The target is a DUF1871 domain-containing protein from Bacteroides, possibly a single domain of the full protein. The site was a largely helical surface that mixed exposed basic side chains, polar amides and hydrophobic patches, and the binder was an antibody Fv. Nothing was tested at the bench: all structures and outcomes described here are computed predictions.

Target sequence: MKTKIEMINQILVEWDPIGVGPELAIDEYQGYIPTILQFCYDKKKLMACLRNIAINEMGLECDLNNKKYNSDIQLICDRIIQTYNIYL

Starting Fv: VH: QVQLVQSGAEVKKPGASVKVSCKASGYTFTVFFIGWFRQAPGQGLEWIGDIDPYDGEANYNEIFKGKATMTADTSTNTAYMELSSLRSEDTAVYYCSRDNDHGILAYWGQGTLVTVSS VL: DIQMTQRPDSLSASVGDRVTMSCKSSQSIYDSFLGRNQLTWYQQKPGQPPKLLIYWASFRFSGVPDRFSGSGSGTDFTFTISSLQPEDIATYYCQNNLKGLVTFGQGTKVEIK

Here is the predicted structure of the unmutated complex.
């Protein structure tokens, strides 16, 4: 049985925004999961959470006009919210 | 250091409008919601609404729909809240707060007193 | 729409006294997904914005003296000042944040005798 933490970590590993590769990614993003769990009830707030993590924790550039980046964030949020709905 | 600095106190007559500003610094403006609250003299805190500065989308408490208008300017890192058709019962201190800590509010503006008197 | 009711509305105590106040929600504010009670306590002094003290019912925010504590679960919560100090004169608010909603109690005013 997968926990909510393991399911969310798998989503973050597949996203791998730093690009460390799947073997390193399994450990790279776990520290963000407690914060991510706080926002699973609201897609807009979860997207803001992921943007904040990407900019301020990972040091990635985020641009309102970057269509691929914004599309990736939306997809990741939808998958995380689907996880939340499974556990309801 | 996270800082929210609000515009100064206002005195208004009934029927006028007021626009309160909240200038943010020390963090990335577009990745946190800004919430707005008011506190009438001797009363508790009342949520007015919040705004996502990323796209300017706002959510309002039902009792403030049509009365409050919230906007955000990403070029100046400033949020605004405008109240229209002011009445004496709108006399209150108005606060902004950074609201993307799942409703745990660690960072507040200093407050803006709006006095509505005839 | 979750209502937060605080008791008492006000109290007076002496320096060094243990002060206790309650906050009751109209429905449970325990989030089973997070495993946390979504209850926050603030201190507000005259002319100042609220100051965060306690979150998740019992977790002390950084820099908050350990004389301040919170307890309770579900619908019934308690805030305690173990030894009241002169600088603790303030109004104390509880706040629901279940699923990011923000609803405050009416406050408990604390004064020194």
């Amino acid at each position: 049985m997968k926990t909510k933490i393991e399911m969310i970590n798998q989503i973050l590993v597949e996203w791998d925004p730093i690009g460390v590769g799947p073997e390193l990614a399994i450990d790279e993003y776990q520290g963000y999961i407690p914060t991510i769990l706080q926002f699973c009830y609201d897609k807009k707030k979860l997207m803001a959470c992921l943007r904040n993590i990407a900019i301020n924790e990972m040091g990635l550039e985020c641009d309102l006009n970057n269509k691929k980046y914004n599309s990736d964030i939306q997809l990741i949020c939808d998958r995380i919210i689907q996880t939340y709905n499974i556990y309801l | 250091q996270v800082q929210l600095v609000q515009s100064g106190a206002e005195v208004k007559k009934p029927g006028a409008s007021v626009k309160v500003s909240c200038k943010a610094s020390g963090y990335t403006f577009t990745v946190f919601f800004i919430g707005w609250f008011r506190q009438a003299p001797g009363q508790g805190l009342e949520w007015i609404g919040d705004i996502d500065p990323y796209d300017g989308e706002a959510n309002y408490n039902e009792i403030f729909k049509g009365k409050a208008t919230m906007t955000a300017d990403t070029s100046t890192n400033t949020a605004y809240m405008e109240l229209s058709s002011l009445r004496s019962e709108d006399t209150a201190v108005y606060y902004c707060s950074r609201d993307n800590d799942h409703g745990i509010l660690a960072y507040w503006g200093q407050g803006t007193l709006v006095t509505v008197s005839s | 729409d979750i209502q937060m009711t605080q008791r008492p509305d006000s109290l007076s105590a002496s320096v060094g006294d243990r002060v206790t106040m309650s906050c009751k929600s109209s429905q449970s504010i325990y989030d089973s997904f997070l495993g946390r009670n979504q209850l926050t306590w603030y201190q507000q002094k005259p002319g100042q914005p609220p100051k965060l003290l306690i979150y998740w019912a019992s977790f002390r925010f950084s820099g908050v003296p350990d004389r301040f504590s919170g307890s309770g679960s579900g619908t019934d919560f308690t805030f305690t000042i173990s030894s009241l100090q002169p600088e603790d004169i303030a109004t104390y608010y509880c706040q629901n944040n279940l699923k990011g909603l923000v609803t405050f109690g009416q406050g408990t005013k604390v004064e020194i005798k």

Residues are numbered sequentially along each chain, without a standard antibody scheme. In the starting model, heavy-chain D52, D55 and E57 formed salt bridges with target K44, while heavy-chain D50 and D99 paired with target K45. CDR-H1 lay near target R51, N52 and N56, and CDR-H3 met target Q38 and F39. Light-chain CDR-L1 covered a patch around target L37, Y84 and Y87. Each variant was built on the best design so far, the incumbent, and compared with it.

The first variant carried heavy-chain I104→A, in CDR-H3, where the isoleucine had made no lasting contact with the target. The modelled interface improved greatly, and this variant became the incumbent. The alanine made no steady contact either, but its surroundings changed. Heavy-chain D101 settled against target T35, and light-chain Q38 and W56 both formed hydrogen bonds to target Q38. Meanwhile, heavy-chain N100 left target F39, and heavy-chain H102 stopped packing against target Q38 and F39. Removing bulk probably let the loop sit differently, which illustrates how a residue can shape an interface from outside it.

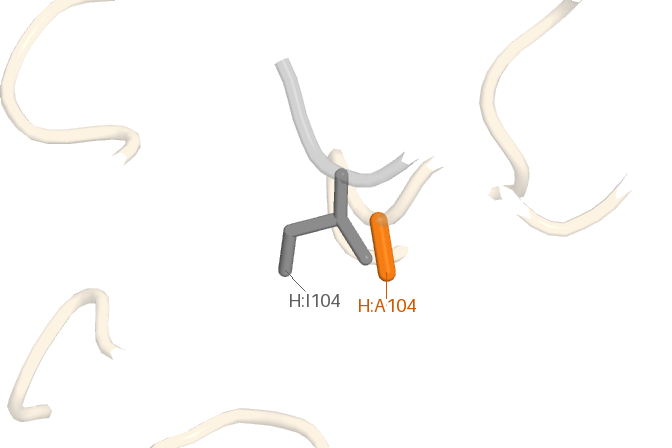
Heavy-chain I104→A, with the old side chain in gray and the new one in orange; target residues, blue in these close-ups, are too distant to appear. Dashes in these pictures mark polar contacts in a single prediction; the text goes by what most predictions agree on, which may be fewer bonds.

Light-chain Q38→H replaced the CDR-L1 glutamine that now hydrogen-bonded to target Q38. The modelled interface deteriorated sharply. The histidine lay against target Y41 instead. Heavy-chain H102 gained a hydrogen bond to target Q38, and light-chain F33 reached target I8 and T83, but heavy-chain D50 and D52 lost their salt bridges to target K45 and K44. Such distant changes suggest that the rigid ring shifted the whole Fv, at a cost the new contacts could not repay.

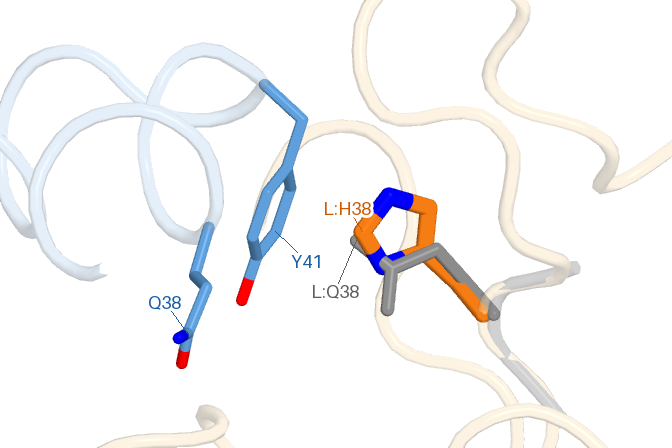
Light-chain Q38→H beside target Q38 and Y41, with the old binder laid onto the new pose.

The next variant combined light-chain S32→T, F33→K and K99→V. In CDR-L1, S32 had only grazed target K4, whereas F33 had nestled among target K4, L37, C40, Y84 and Y87. K99, in CDR-L3, had rested on target Y41. Together the mutations made the modelled interface deteriorate. T32 and V99 behaved much like their predecessors. K33 kept a backbone hydrogen bond to target K4, but packed only against target Y84 and L88, and heavy-chain D101 came off target T35. A charge in a mostly nonpolar patch is a plausible cause, although the mutations were not tried separately.

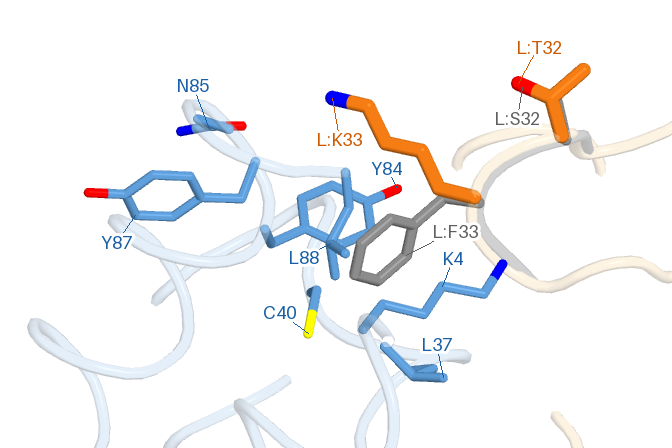
Light-chain F33→K and S32→T near target K4, L37, C40, Y84, Y87 and L88.

Heavy-chain D50→E lengthened a CDR-H2 acid that formed a salt bridge with target K45. This improved the modelled interface, and the mutation was carried forward. The glutamate had the same partner, so the contacts alone do not explain the gain. Its extra methylene may have let the carboxylate meet the lysine with less strain.

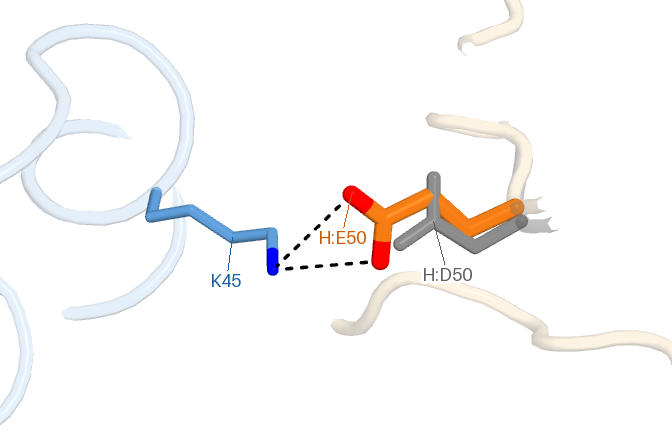
Heavy-chain D50→E and target K45.

In CDR-H3, heavy-chain D101→T removed an acid that leaned on target T35 and lay close to the like charge of target E57. The modelled interface was essentially unchanged, so the incumbent stayed. The threonine only brushed target T35, Q38, F39 and N52, while heavy-chain F33 picked up target A48. Any relief from repulsion may have been offset by looser packing.

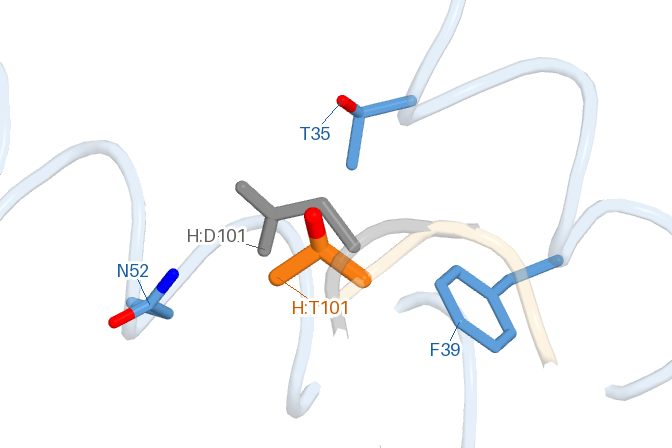
Heavy-chain D101→T among target T35, F39 and N52.

Heavy-chain H102→N was then tried with light-chain Q38→L and K99→W. The histidine had made only glancing contact with target Q38, the glutamine had hydrogen-bonded to that same residue, and the lysine had lain along target Y41. A steep deterioration of the modelled interface followed. N102 remained marginal, L38 had no stable partner, and W99 hardly reached target Y41 and Y84. Light-chain W56 gained packing against target Q38, but heavy-chain D101 moved away from target T35 and E57. Leucine cannot reproduce an amide's hydrogen bond, which fits the earlier histidine result, though the other mutations may share the blame.

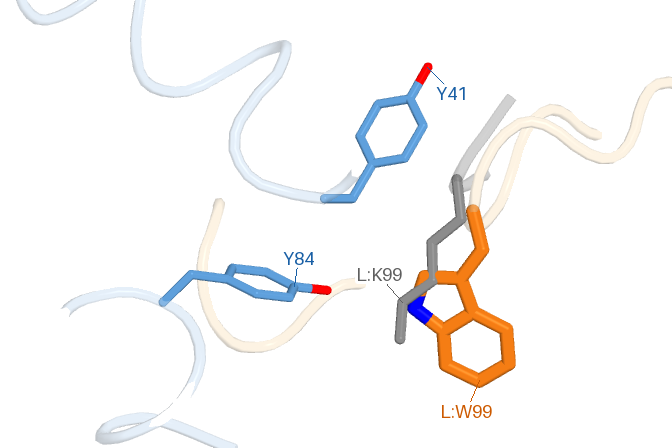
Light-chain K99→W beside target Y41 and Y84.

Light-chain F33→I exchanged the ring lying among target K4, L37, C40, Y84 and Y87 for a branched aliphatic group. The modelled interface held about level, and the mutation was not adopted. The isoleucine retained packing on target K4, L37 and Y84, without the backbone hydrogen bond, and neighboring light-chain L34 gained target P34. Read alongside the lysine variant, this suggests that hydrophobic character mattered more here than aromaticity.

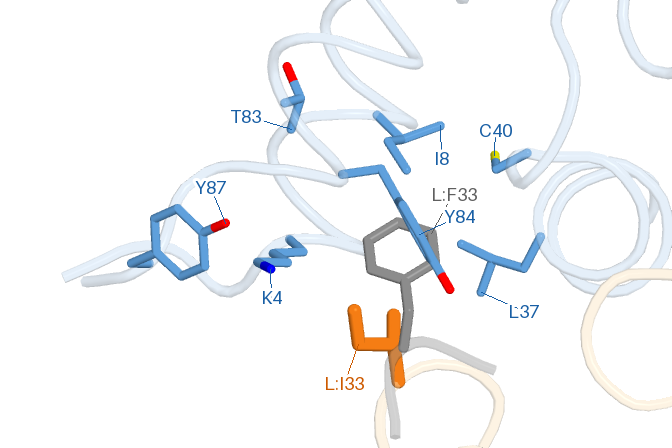
Light-chain F33→I in the patch that includes target K4, L37, C40, Y84 and Y87.

Another variant joined heavy-chain F32→H to light-chain L34→W and G100→F. Beforehand, F32 in CDR-H1 had rested against target N52, L34 in CDR-L1 had covered target L37 and Q38, and G100 in CDR-L3 had scarcely met target Y41. The modelled interface deteriorated. H32 largely let go of target N52, but W34 added target P34 and a hydrogen bond to target Q38, and F100 reached target F39, Y41 and K45. Heavy-chain F33 and H102 also gained contacts, while heavy-chain D101 lost target T35. The contacts give no clear reason for the setback, and show that touching more of a target need not mean fitting it better.

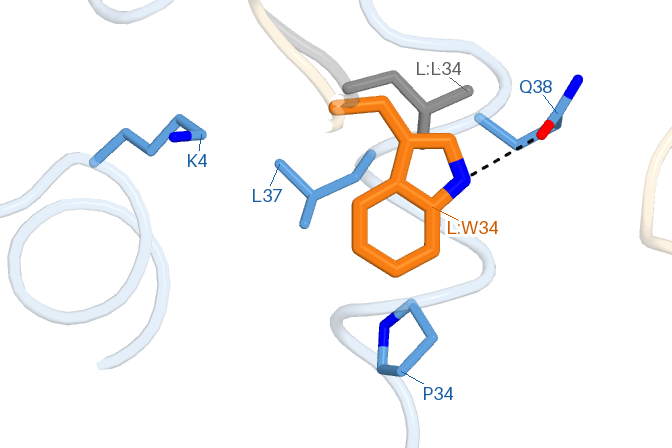
Light-chain L34→W near target K4, P34, L37 and Q38.

Heavy-chain V31→Y, Y54→E and A104→L came next, one in each heavy-chain CDR. V31 had sat against target R51 and N52. Y54 had packed on target R51 and L64 while hydrogen-bonding to target N70 and the L64 backbone, and A104 had no steady contact. Here the modelled interface deteriorated severely. The Fv could not be placed reliably, so no new contacts could be read. Crowding at 31, loss of the ring at 54 and renewed bulk at 104 are all possible causes.

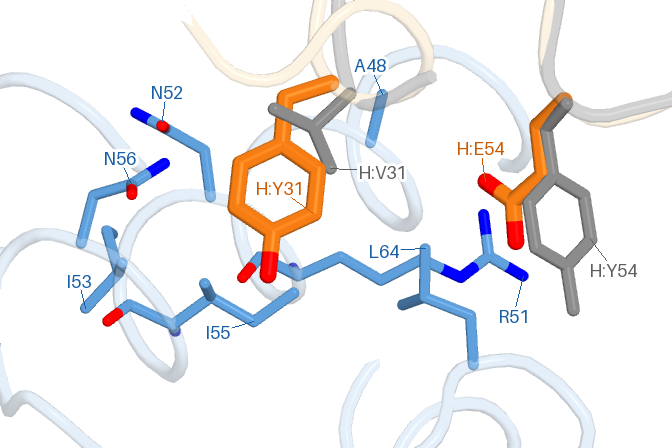
Heavy-chain V31→Y and Y54→E near target R51, N52 and L64, with the variant laid onto the earlier design's pose.

In CDR-H1, heavy-chain T28→N altered a residue that hydrogen-bonded to target N56. The result was a deterioration of the modelled interface. The asparagine lost that bond and only skimmed target I55. Both side chains are polar, but the amide probably could not occupy the position of the threonine hydroxyl.

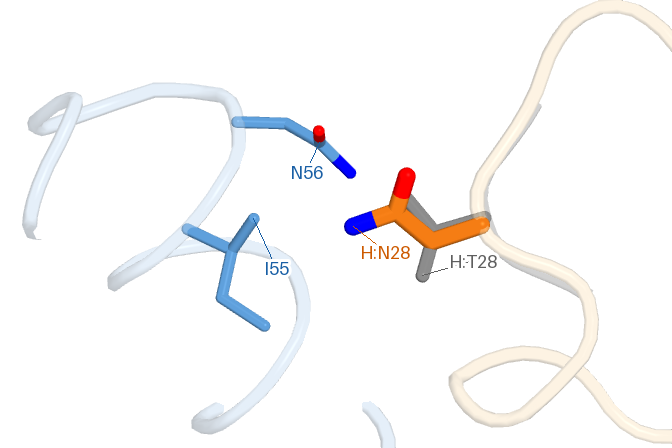
Heavy-chain T28→N beside target I55 and N56.

Light-chain L34→M changed the leucine lying over target L37 and Q38. The modelled interface showed no appreciable change, and the incumbent was retained. Methionine covered the same residues, apparently because a flexible nonpolar chain of similar size could fill the same space.

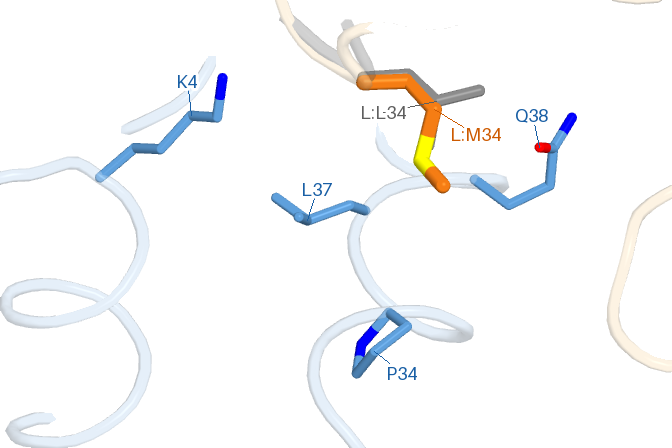
Light-chain L34→M near target P34, L37 and Q38.

Heavy-chain D52→E, D99→Q and D101→T were introduced together. D52, in CDR-H2, had packed against target K44 and formed a salt bridge with it. In CDR-H3, D99 by now only brushed target F39, and D101 sat on target T35, near target E57. The modelled interface improved, making this variant the new incumbent. E52 kept its hold on target K44 and added a salt bridge to target R51. Q99 lightly touched target F39 and K45, and T101 packed on target T35 without the charge conflict. The longer acid's reach is an attractive explanation, especially as D101→T alone had been neutral, but the gain can only be credited to the set.

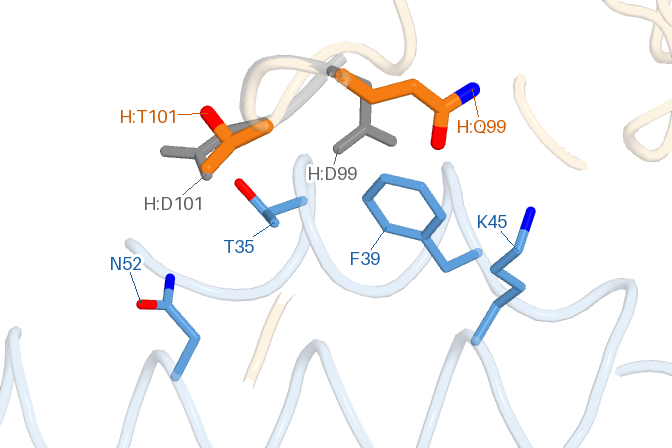
Heavy-chain D101→T and D99→Q among target T35, F39, K45 and N52.

Heavy-chain E52→R reversed the charge of the residue bridging target K44 and R51. The modelled interface deteriorated drastically, and no dependable pose emerged. Arginine would put a bulky positive group between positive neighbors, probably turning attraction into repulsion.

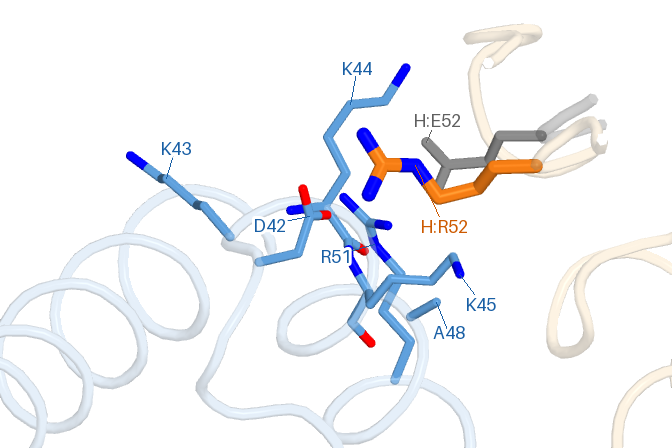
Heavy-chain E52→R facing target K43, K44, K45 and R51, with the variant laid onto the earlier design's pose.

Heavy-chain F32→Y, T101→K and G103→L formed a further variant. F32 had contacted target N52, T101 had rested on target T35, and G103, also in CDR-H3, had just grazed target Q38 and F39. With these mutations the modelled interface deteriorated. Y32 added a hydrogen bond to target N52, and L103 packed against target Q38 and F39. However, K101 made only faint contacts, and light-chain Q38 lost its hydrogen bond to target Q38. Extra bulk in CDR-H3 may have disturbed that bond, though no single mutation can be held responsible.

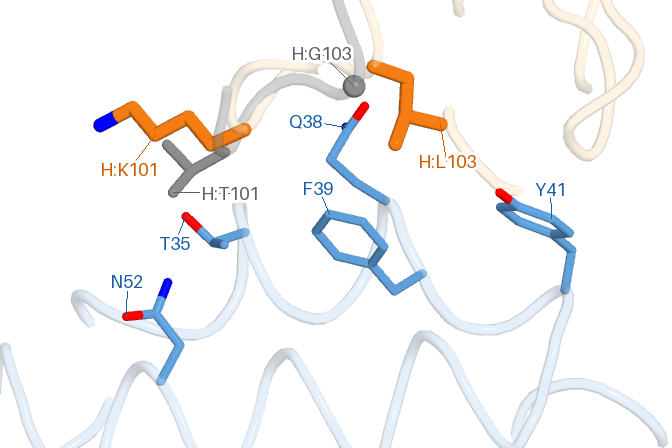
Heavy-chain T101→K and G103→L near target T35, Q38, F39, Y41 and N52.

Heavy-chain F33→S removed a CDR-H1 ring that lay against target K44 and K45. The modelled interface deteriorated by a wide margin. The serine hydrogen-bonded to target K45, but the packing disappeared, as did the salt bridges from heavy-chain E52 to target K44 and R51. Lysines have long hydrocarbon stems, and the ring probably supported these while their charged tips met the binder's acids.

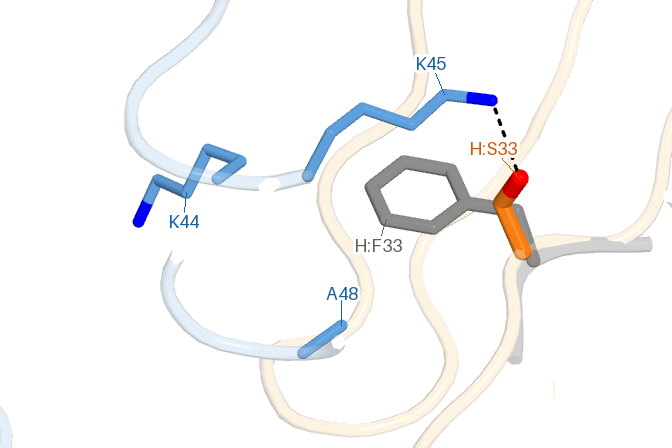
Heavy-chain F33→S beside target K44, K45 and A48.

The best design overall carried heavy-chain D50→E, D52→E, D99→Q, D101→T and I104→A, with the light chain unchanged. Its modelled interface was greatly improved over the start and was predicted with confidence.

Final Fv: VH: QVQLVQSGAEVKKPGASVKVSCKASGYTFTVFFIGWFRQAPGQGLEWIGEIEPYDGEANYNEIFKGKATMTADTSTNTAYMELSSLRSEDTAVYYCSRQNTHGALAYWGQGTLVTVSS VL: DIQMTQRPDSLSASVGDRVTMSCKSSQSIYDSFLGRNQLTWYQQKPGQPPKLLIYWASFRFSGVPDRFSGSGSGTDFTFTISSLQPEDIATYYCQNNLKGLVTFGQGTKVEIK

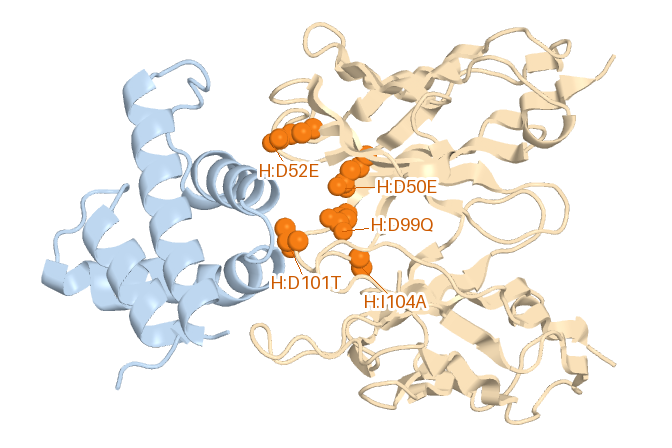
The final complex, with the target in pale blue, the binder in pale orange and the side chains that differ from the start as orange spheres.

For this target, the predictions favored acids facing K44, K45 and R51: glutamate at heavy-chain 50 and, as part of a combined change, at 52, alongside heavy-chain D55 and E57. They also favored the ring of heavy-chain F33 against the lysines. Farther along the site, heavy-chain T28 supplied a hydrogen bond to target N56, while heavy-chain V31, F32 and Y54 covered the region around target R51, N52 and L64, although these last positions were never varied alone.

In the light chain, the models preferred glutamine at 38, bonding to target Q38 together with light-chain W56. Hydrophobic side chains suited the patch around target L37, with phenylalanine or isoleucine at light-chain 33 and leucine or methionine at 34 serving about equally. In CDR-H3, they favored a small residue at heavy-chain 104 and accepted threonine at 101. They argued against a positive charge at heavy-chain 52, a small polar residue at heavy-chain 33, and extra bulk that gained contacts while displacing established hydrogen bonds or salt bridges.